Scientist: The target is the ethanolamine utilization protein EutQ, from Alphaproteobacteria.

Target sequence: MTSTEKTPPRVARFADLSFAPRFAYPEMCEVTEVAGLADRSELAGGFARFRAAEIPWQVRYDELILVLEGQFSVETPEGVLSAGPRDTIWLPAGTPVTYRAEDALVFYSLQPASWASAEGEA

Starting minibinder: SPERERLIRVITYSEEMLAEHEDSPNIEEARKKFREILEDYVNDGESSVDDLQFKLMIFLHKEFGV

Here is the predicted structure of the unmutated complex.
């Protein structure tokens, strides 16, 4: 009917999720978004699996990261943020980072979900 | 240098993704965007290696969902 409405509430069952490459480092990071721009949501969230990872990035959004499995580190200009299961990491938009992990599973949430639509438009 | 090595891998990955999607209806527009990103870097003496890398990573995300 209306294509602009948000999608209905739902459960994403972890066992049913399919991970796909992310960050141009397919051997190091795979993600599966469980909600985001396709739902017309203001925020996006999903799971990321890191394996022997060293990934430079600059976050283009405000981000919270919950560590679920393993150990996960974020190098920032302020220092290295190290986290284990149930720890959270806050990264404000614009933070230059290097993601590091040998084997970690995290849940991320970020806003705005539309961050990529604004990049490269100028 | 480690920065240059990272850039080279992102360029290579971009070329691989373009080749893998050769039959996509959008492929010519994606190739044009890829070329423009590289040309802008070459023509702008102030851009850093890291800036080019990040632009290519965003390009890959927008075009191929990676």
């Amino acid at each position: 009917m209306t294509s602009t409405e948000k999608t209905p509430p739902r459960v994403a069952r972890f066992a049913d999720l399919s991970f796909a490459p992310r960050f141009a480092y397919p051997e190091m990071c795979e993600v599966t978004e469980v909600a985001g721009l396709a739902d017309r949501s203001e925020l996006a969230g999903g799971f990321a699996r890191f394996r022997a990872a060293e990934i430079p990035w600059q976050v283009r959004y405000d981000e919270l990261i919950l560590v679920l499995e393993g150990q996960f580190s974020v190098e920032t200009p302020e220092g290295v943020l190290s986290a284990g299961p149930r720890d959270t990491i806050w990264l404000p938009a614009g933070t230059p980072v290097t993601y590091r992990a040998e084997d970690a599973l995290v849940f991320y949430s970020l806003q705005p979900a539309s961050w990529a639509s604004a990049e490269g438009e100028a | 240098s480690p920065e240059r090595e990272r850039l080279i891998r992102v360029i290579t990955y971009s070329e691989e993704m373009l080749a893998e999607h050769e039959d996509s209806p959008n492929i010519e527009e994606a190739r044009k965007k890829f070329r423009e990103i590289l040309e802008d870097y070459v023509n702008d003496g102030e851009s850093s290696v890291d800036d080019l890398q990040f632009k290519l990573m965003i390009f890959l995300h927008k075009e191929f969902g990676v």

Colleague: The structures and changes in binding described here are all computed, not measured.

Scientist: Rank the binder mutation Lys33 to Arg against the starting design: which binds more strongly?

Colleague: The variant is predicted to be stronger and becomes the running best. Lys33, on helix 2, has no steady target contact, whereas arginine hydrogen-bonds to the backbone of target Gly120, probably helped by its longer reach. Binder Phe54 also gains packing on target Pro56.

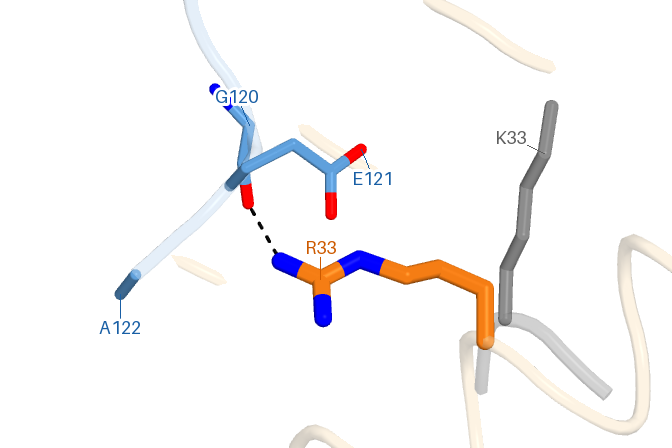
Lys33 to Arg near target Gly120 and Glu121, with the old side chain gray, the new one orange and target residues blue. Each close-up shows one of several predicted models, with close polar atoms joined by dashes; the text follows the consensus of the predictions, so the two can differ.

Scientist: Met57 to Gln on helix 3: good idea or bad?

Colleague: Good; predicted affinity rises, so it stays. Methionine packs on target Phe23, Tyr25 and Trp57. Glutamine still packs on that tryptophan and hydrogen-bonds to the backbones of target Phe23 and Pro56, suggesting that this site rewards a polar tip. Binder Arg6 also gains a salt bridge to target Glu54, and binder Phe54 trades target Pro56 for Arg60.

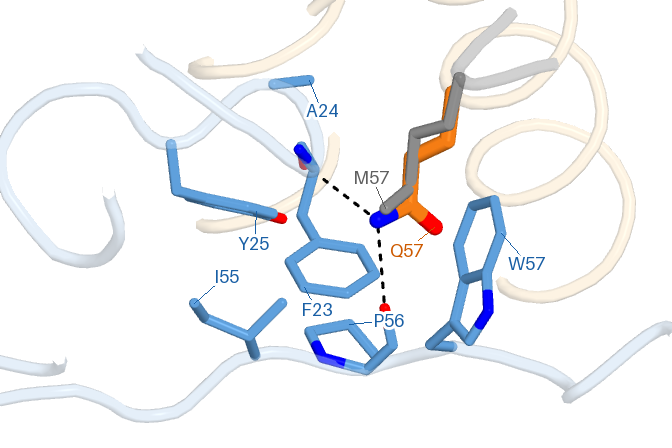
Met57 to Gln among target Phe23, Tyr25, Pro56 and Trp57.

Scientist: Is Arg6 to His, on helix 1, an improvement over the running best?

Colleague: No, it's predicted to be far worse. Arg6 packs on target Pro56 and hydrogen-bonds through its backbone to target Tyr25, besides making the salt bridge. The variant has no reliable placement, so I can only infer that shorter, mostly neutral histidine cannot replace those contacts in these surroundings.

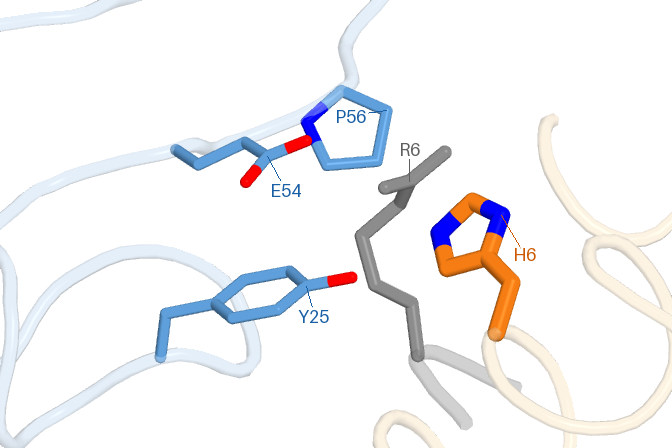
Arg6 to His beside target Tyr25, Glu54 and Pro56.

Scientist: How does Phe54 to Thr rank against the running best?

Colleague: The running best is predicted to bind more strongly. The phenylalanine, on helix 3, lies against target Trp57, Gln58 and Arg60, while threonine only grazes the tryptophan. Binder Ile58 also loses its packing on target Trp115. A small side chain probably leaves this surface uncovered.

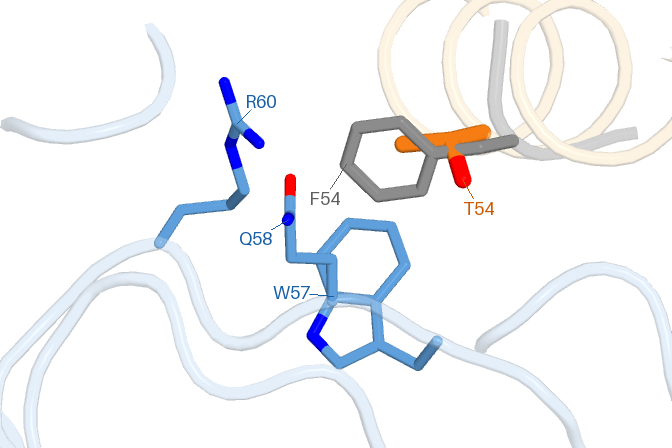
Phe54 to Thr by target Trp57, Gln58 and Arg60.

Scientist: Tyr13 to Gln with Phe54 to Met: good or bad for binding?

Colleague: Bad; predicted binding drops sharply, with no dependable arrangement of the complex. Tyr13, on helix 1, normally packs on target Ala24 and Pro26. Two aromatic contacts go at once, so this step cannot apportion the loss.

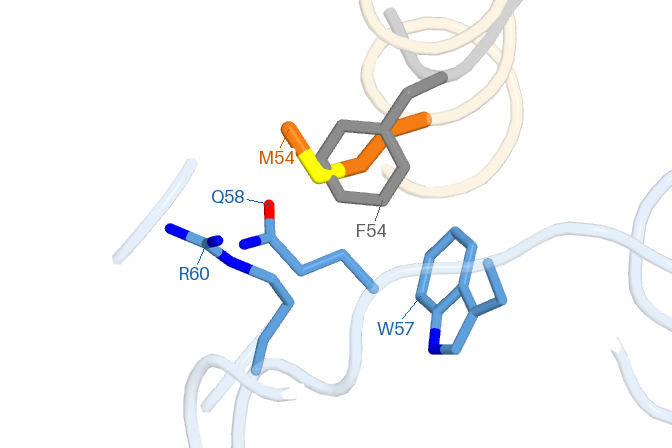
Phe54 to Met, one of the pair, near target Trp57, Gln58 and Arg60.

Scientist: Does Gln53 to Asn with Gln57 to Met improve things?

Colleague: No, it's a large predicted setback, and where the variant sits is uncertain. Gln53 hydrogen-bonds to target Tyr25 and packs on target Pro56; shorter asparagine may not reach. Methionine cannot make Gln57's bonds to the target backbone, but the earlier designs dock with it, so it may not explain everything.

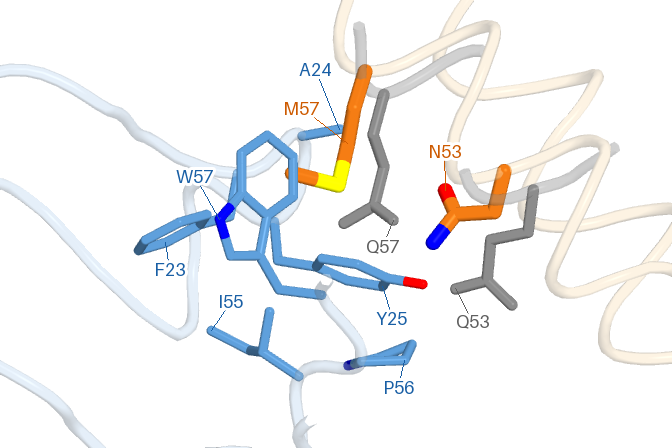
Gln53 to Asn and Gln57 to Met, laid onto the earlier design's pose, near target Phe23, Tyr25, Pro56 and Trp57.

Scientist: Which is stronger, the running best or Arg33 to Gln with Leu60 to Val?

Colleague: The running best, by prediction. Arg33 now only brushes target Glu121, and glutamine makes no lasting contact. Leucine and valine both just graze target Ala24. Binder Phe54 loses its packing on target Arg60, but these small changes don't single out either mutation.

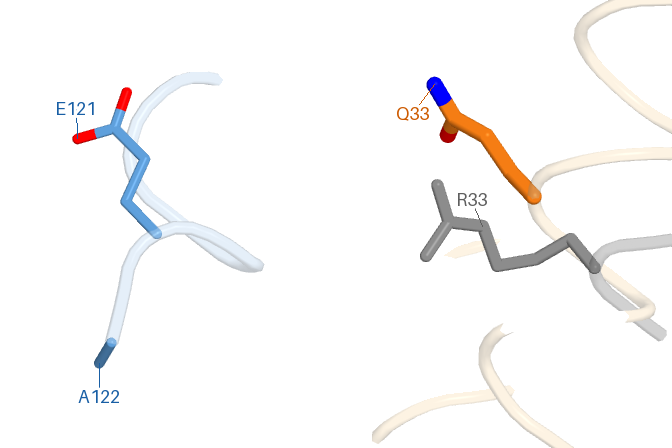
Arg33 to Gln, one of the pair, near target Glu121 and Ala122.

Scientist: Is Asp50 to Phe a good idea?

Colleague: No, expected affinity falls steeply. Asp50, on helix 3, has no steady target contact, while phenylalanine packs on target Pro56 and Trp57. That added packing doesn't explain the loss; perhaps the site suits something small and polar.

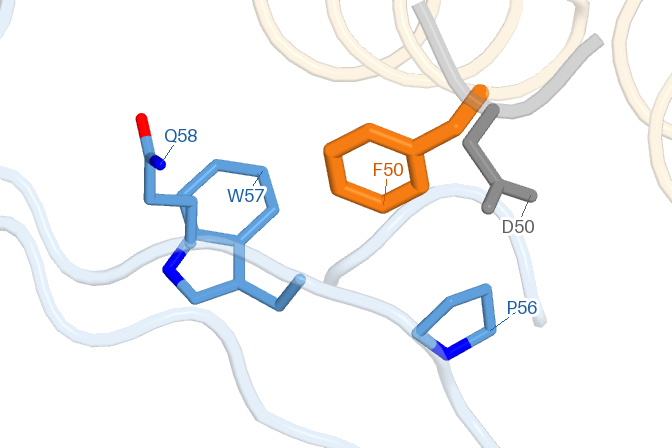
Asp50 to Phe beside target Pro56, Trp57 and Gln58.

Scientist: Is Pro2 to Lys an improvement?

Colleague: No, it's predicted to be much weaker. Pro2, at the start of helix 1, makes no regular target contact. Lysine forms a salt bridge with target Glu54 but comes close to target Arg100, and binder Val10 loses its packing on target Ala24. Repulsion between the positive charges may outweigh the new bridge.

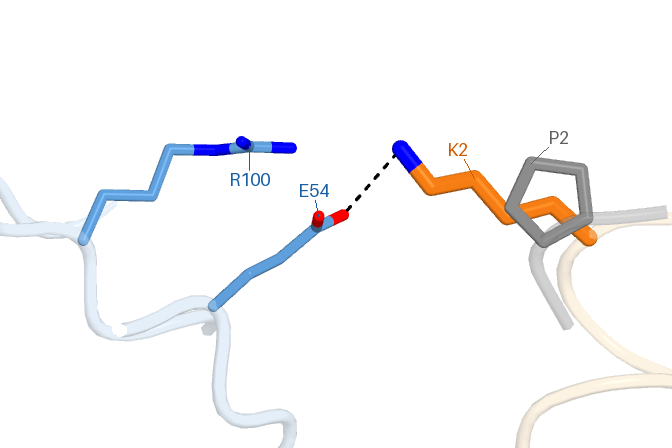
Pro2 to Lys near target Glu54 and Arg100.

Scientist: Rank Lys55 to Phe against the running best.

Colleague: The running best is far ahead in predicted binding, and the variant has no convincing docked position. Lys55, on helix 3, only skims target Glu121, too little contact to explain this. Its charge may complement that acidic stretch of the target.

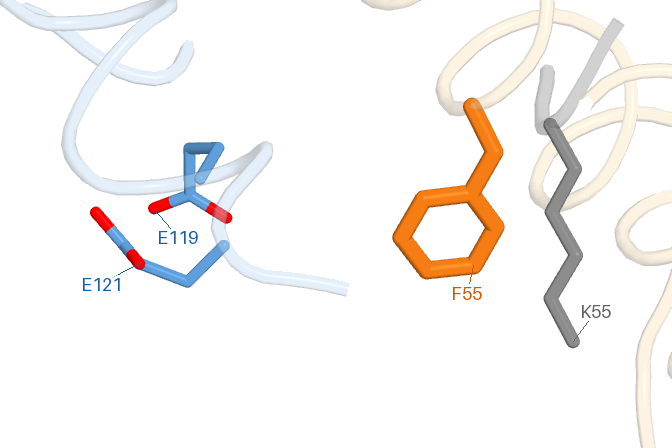
Lys55 to Phe near target Glu119 and Glu121.

Scientist: Phe54 to Asn: good or bad?

Colleague: Bad; computed binding drops a long way. Asparagine makes only glancing contact with target Trp57, Gln58 and Arg60, although binder Ile58 now packs on that arginine. A small amide seems a poor substitute for a broad ring.

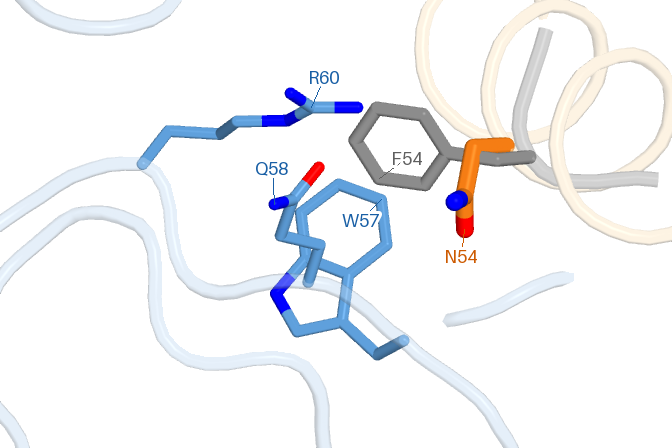
Phe54 to Asn by target Trp57, Gln58 and Arg60.

Scientist: Does Phe54 to Met alone improve on the running best?

Colleague: No, the prediction is far worse. Methionine packs on target Trp57 and Gln58 but misses Arg60. Binder Arg6 loses its salt bridge, Val10 its packing on target Tyr25, and Gln57 its bond to target Phe23. Hydrophobicity alone appears insufficient, and this mutation could account for the earlier loss alongside Tyr13 to Gln.

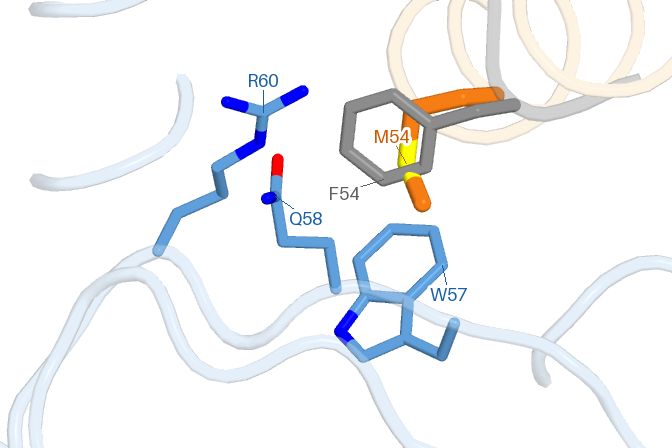
Phe54 to Met against target Trp57, Gln58 and Arg60.

Scientist: How does Phe54 to Ala with Lys62 to Arg compare?

Colleague: The running best is predicted to be much stronger, and the variant can't be placed reliably. Lys62, late in helix 3, lightly touches target Ala116 and Gly120, and arginine keeps its charge. Given the other substitutions at binder position 54, I suspect the missing ring, though this pair doesn't isolate it.

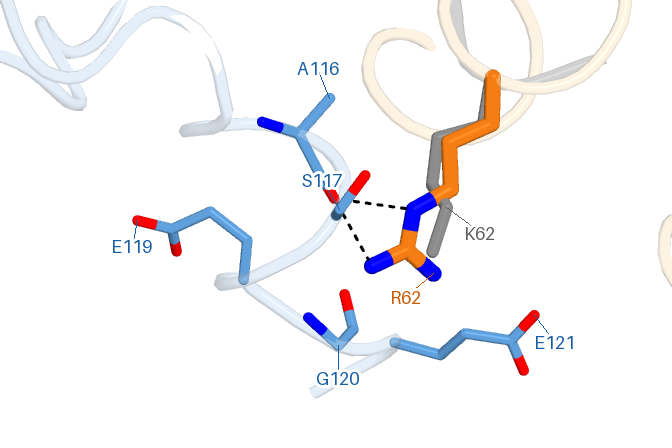
Lys62 to Arg, one of the pair, near target Ala116, Glu119 and Gly120.

Scientist: Lys55 to Ala: good idea or bad?

Colleague: Bad, with a large predicted drop. The faint contact with target Glu121 disappears. Binder Val10 and Gln53 lose their contacts with target Tyr25, and Gln57 its bond to target Phe23, though Val66 gains a backbone hydrogen bond to target Arg22. Since both small and bulky replacements fare badly, lysine's charge may help position the binder.

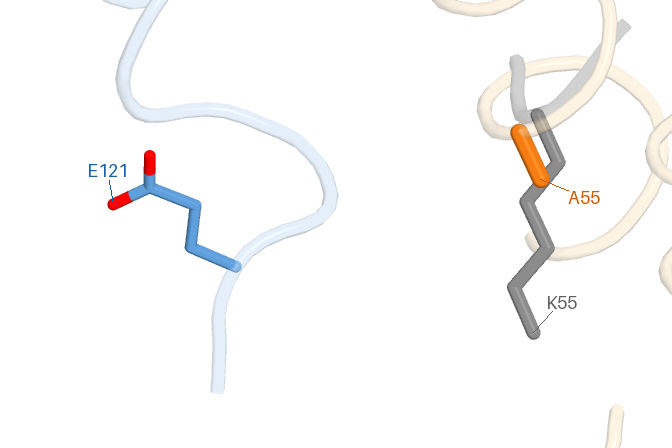
Lys55 to Ala near target Glu121.

Scientist: Is Arg9 to Phe with Val66 to Ala an improvement?

Colleague: No, it's predicted to be weaker. On helix 1, phenylalanine keeps Arg9's packing on target Tyr25 and adds Pro26, but gives up a salt bridge to target Glu27. At the binder's tail, Val66 packs on target Pro21, whereas alanine only brushes that loop. Either loss could matter, despite a new hydrogen bond from binder Lys62 to the backbone of target Ala116.

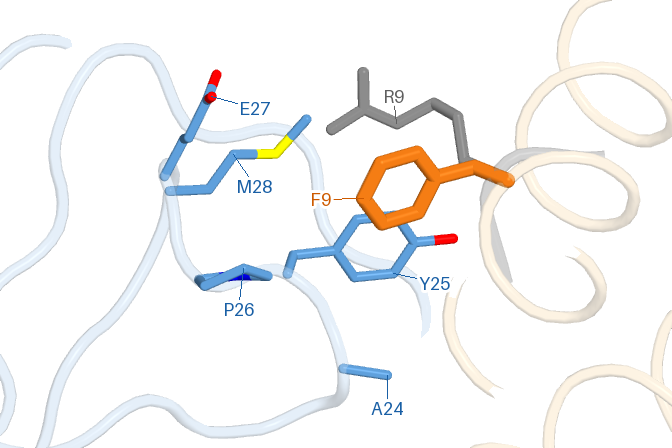
Arg9 to Phe, one of the pair, beside target Tyr25, Pro26 and Glu27.

Scientist: Rank His61 to Asp with Lys62 to Trp against the running best.

Colleague: The variant is predicted to be far weaker, with no trustworthy binding position. His61, on helix 3, packs on target Arg22 and Trp115. Aspartate removes that ring, while tryptophan adds bulk where Lys62 has little contact. The pair also makes the binder more negative near target glutamates, so the cause is unclear.

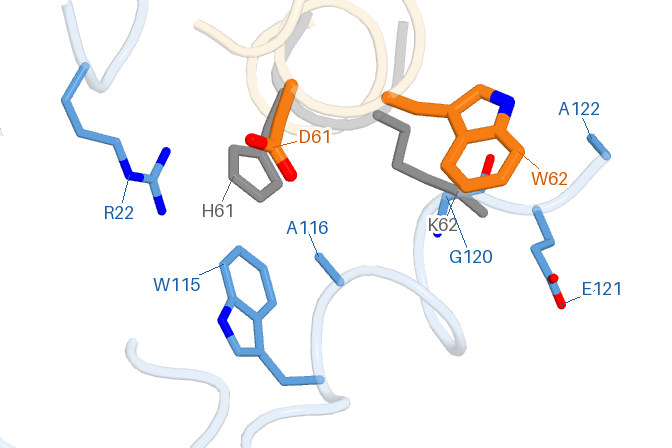
His61 to Asp and Lys62 to Trp near target Arg22, Trp115, Ala116 and Glu121.

Scientist: Arg6 to His with Val10 to Asn: good or bad?

Colleague: Good; predicted affinity rises greatly, making this the running best. In place of Arg6's salt bridge, histidine hydrogen-bonds to target Tyr25 and Glu54, packing on both and on Pro56. Asn10 swaps valine's packing on target Ala24 and Tyr25 for a hydrogen bond to that tyrosine. Binder Arg9 gains a bond to the backbone of target Ala24, and binder Asp50 and Asp51 bond to target Gln58, though Ile58 and His61 each lose a tryptophan contact.

His6 alone fares far worse, so it seems to depend on Asn10, a helical turn away. Asn10 is never tried alone, so its independent effect is unknown.

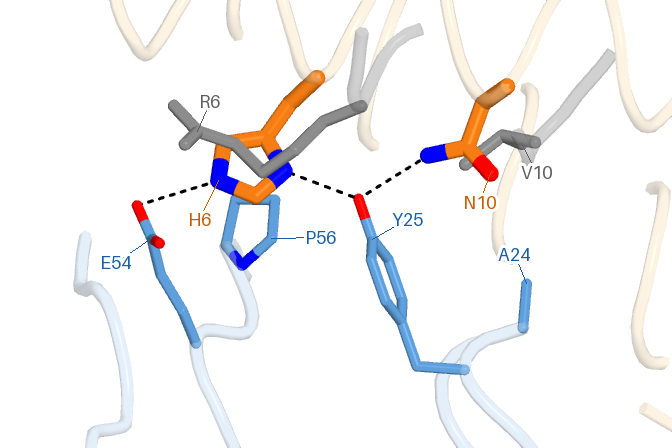
Arg6 to His and Val10 to Asn beside target Ala24, Tyr25, Glu54 and Pro56.

Scientist: Which design is best overall?

Colleague: That one, carrying Arg6 to His, Val10 to Asn, Lys33 to Arg and Met57 to Gln. Its interface is confidently modelled, and it is predicted to bind far better than the start.

Final sequence: SPEREHLIRNITYSEEMLAEHEDSPNIEEARKRFREILEDYVNDGESSVDDLQFKLQIFLHKEFGV

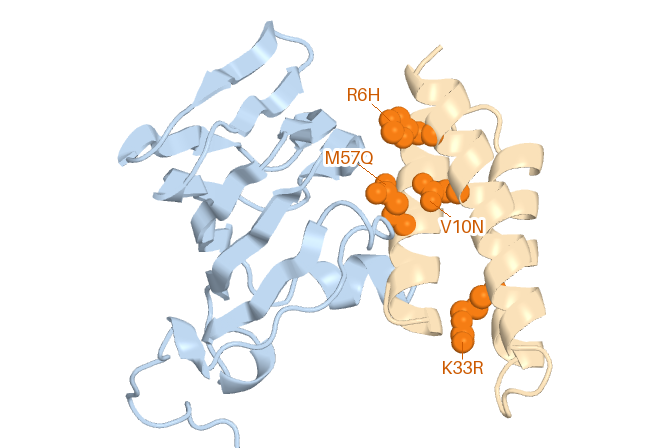
The final complex, with the target pale blue, the binder pale orange and the side chains that differ from the start as orange spheres.

Scientist: So what does this target want from a binder?

Colleague: On helix 3, the predictions favor an aromatic ring at position 54, covering target Trp57, Gln58 and Arg60, and glutamine at 57, bonding to the backbones of target Phe23 and Pro56. On helix 1, they favor His6 and Asn10 together, hydrogen-bonding around target Tyr25 and Glu54. Arginine at 33 is favored over lysine, and Lys55 is worth keeping despite its slight contact. Binder Arg9, Tyr13, Gln53, His61 and Val66 also line the interface, but are changed only in pairs, so their individual importance is less certain.

The predictions argue against smaller or flexible replacements for Phe54, phenylalanine at 50, lysine at 2 near target Arg100, and His6 without its partner Asn10.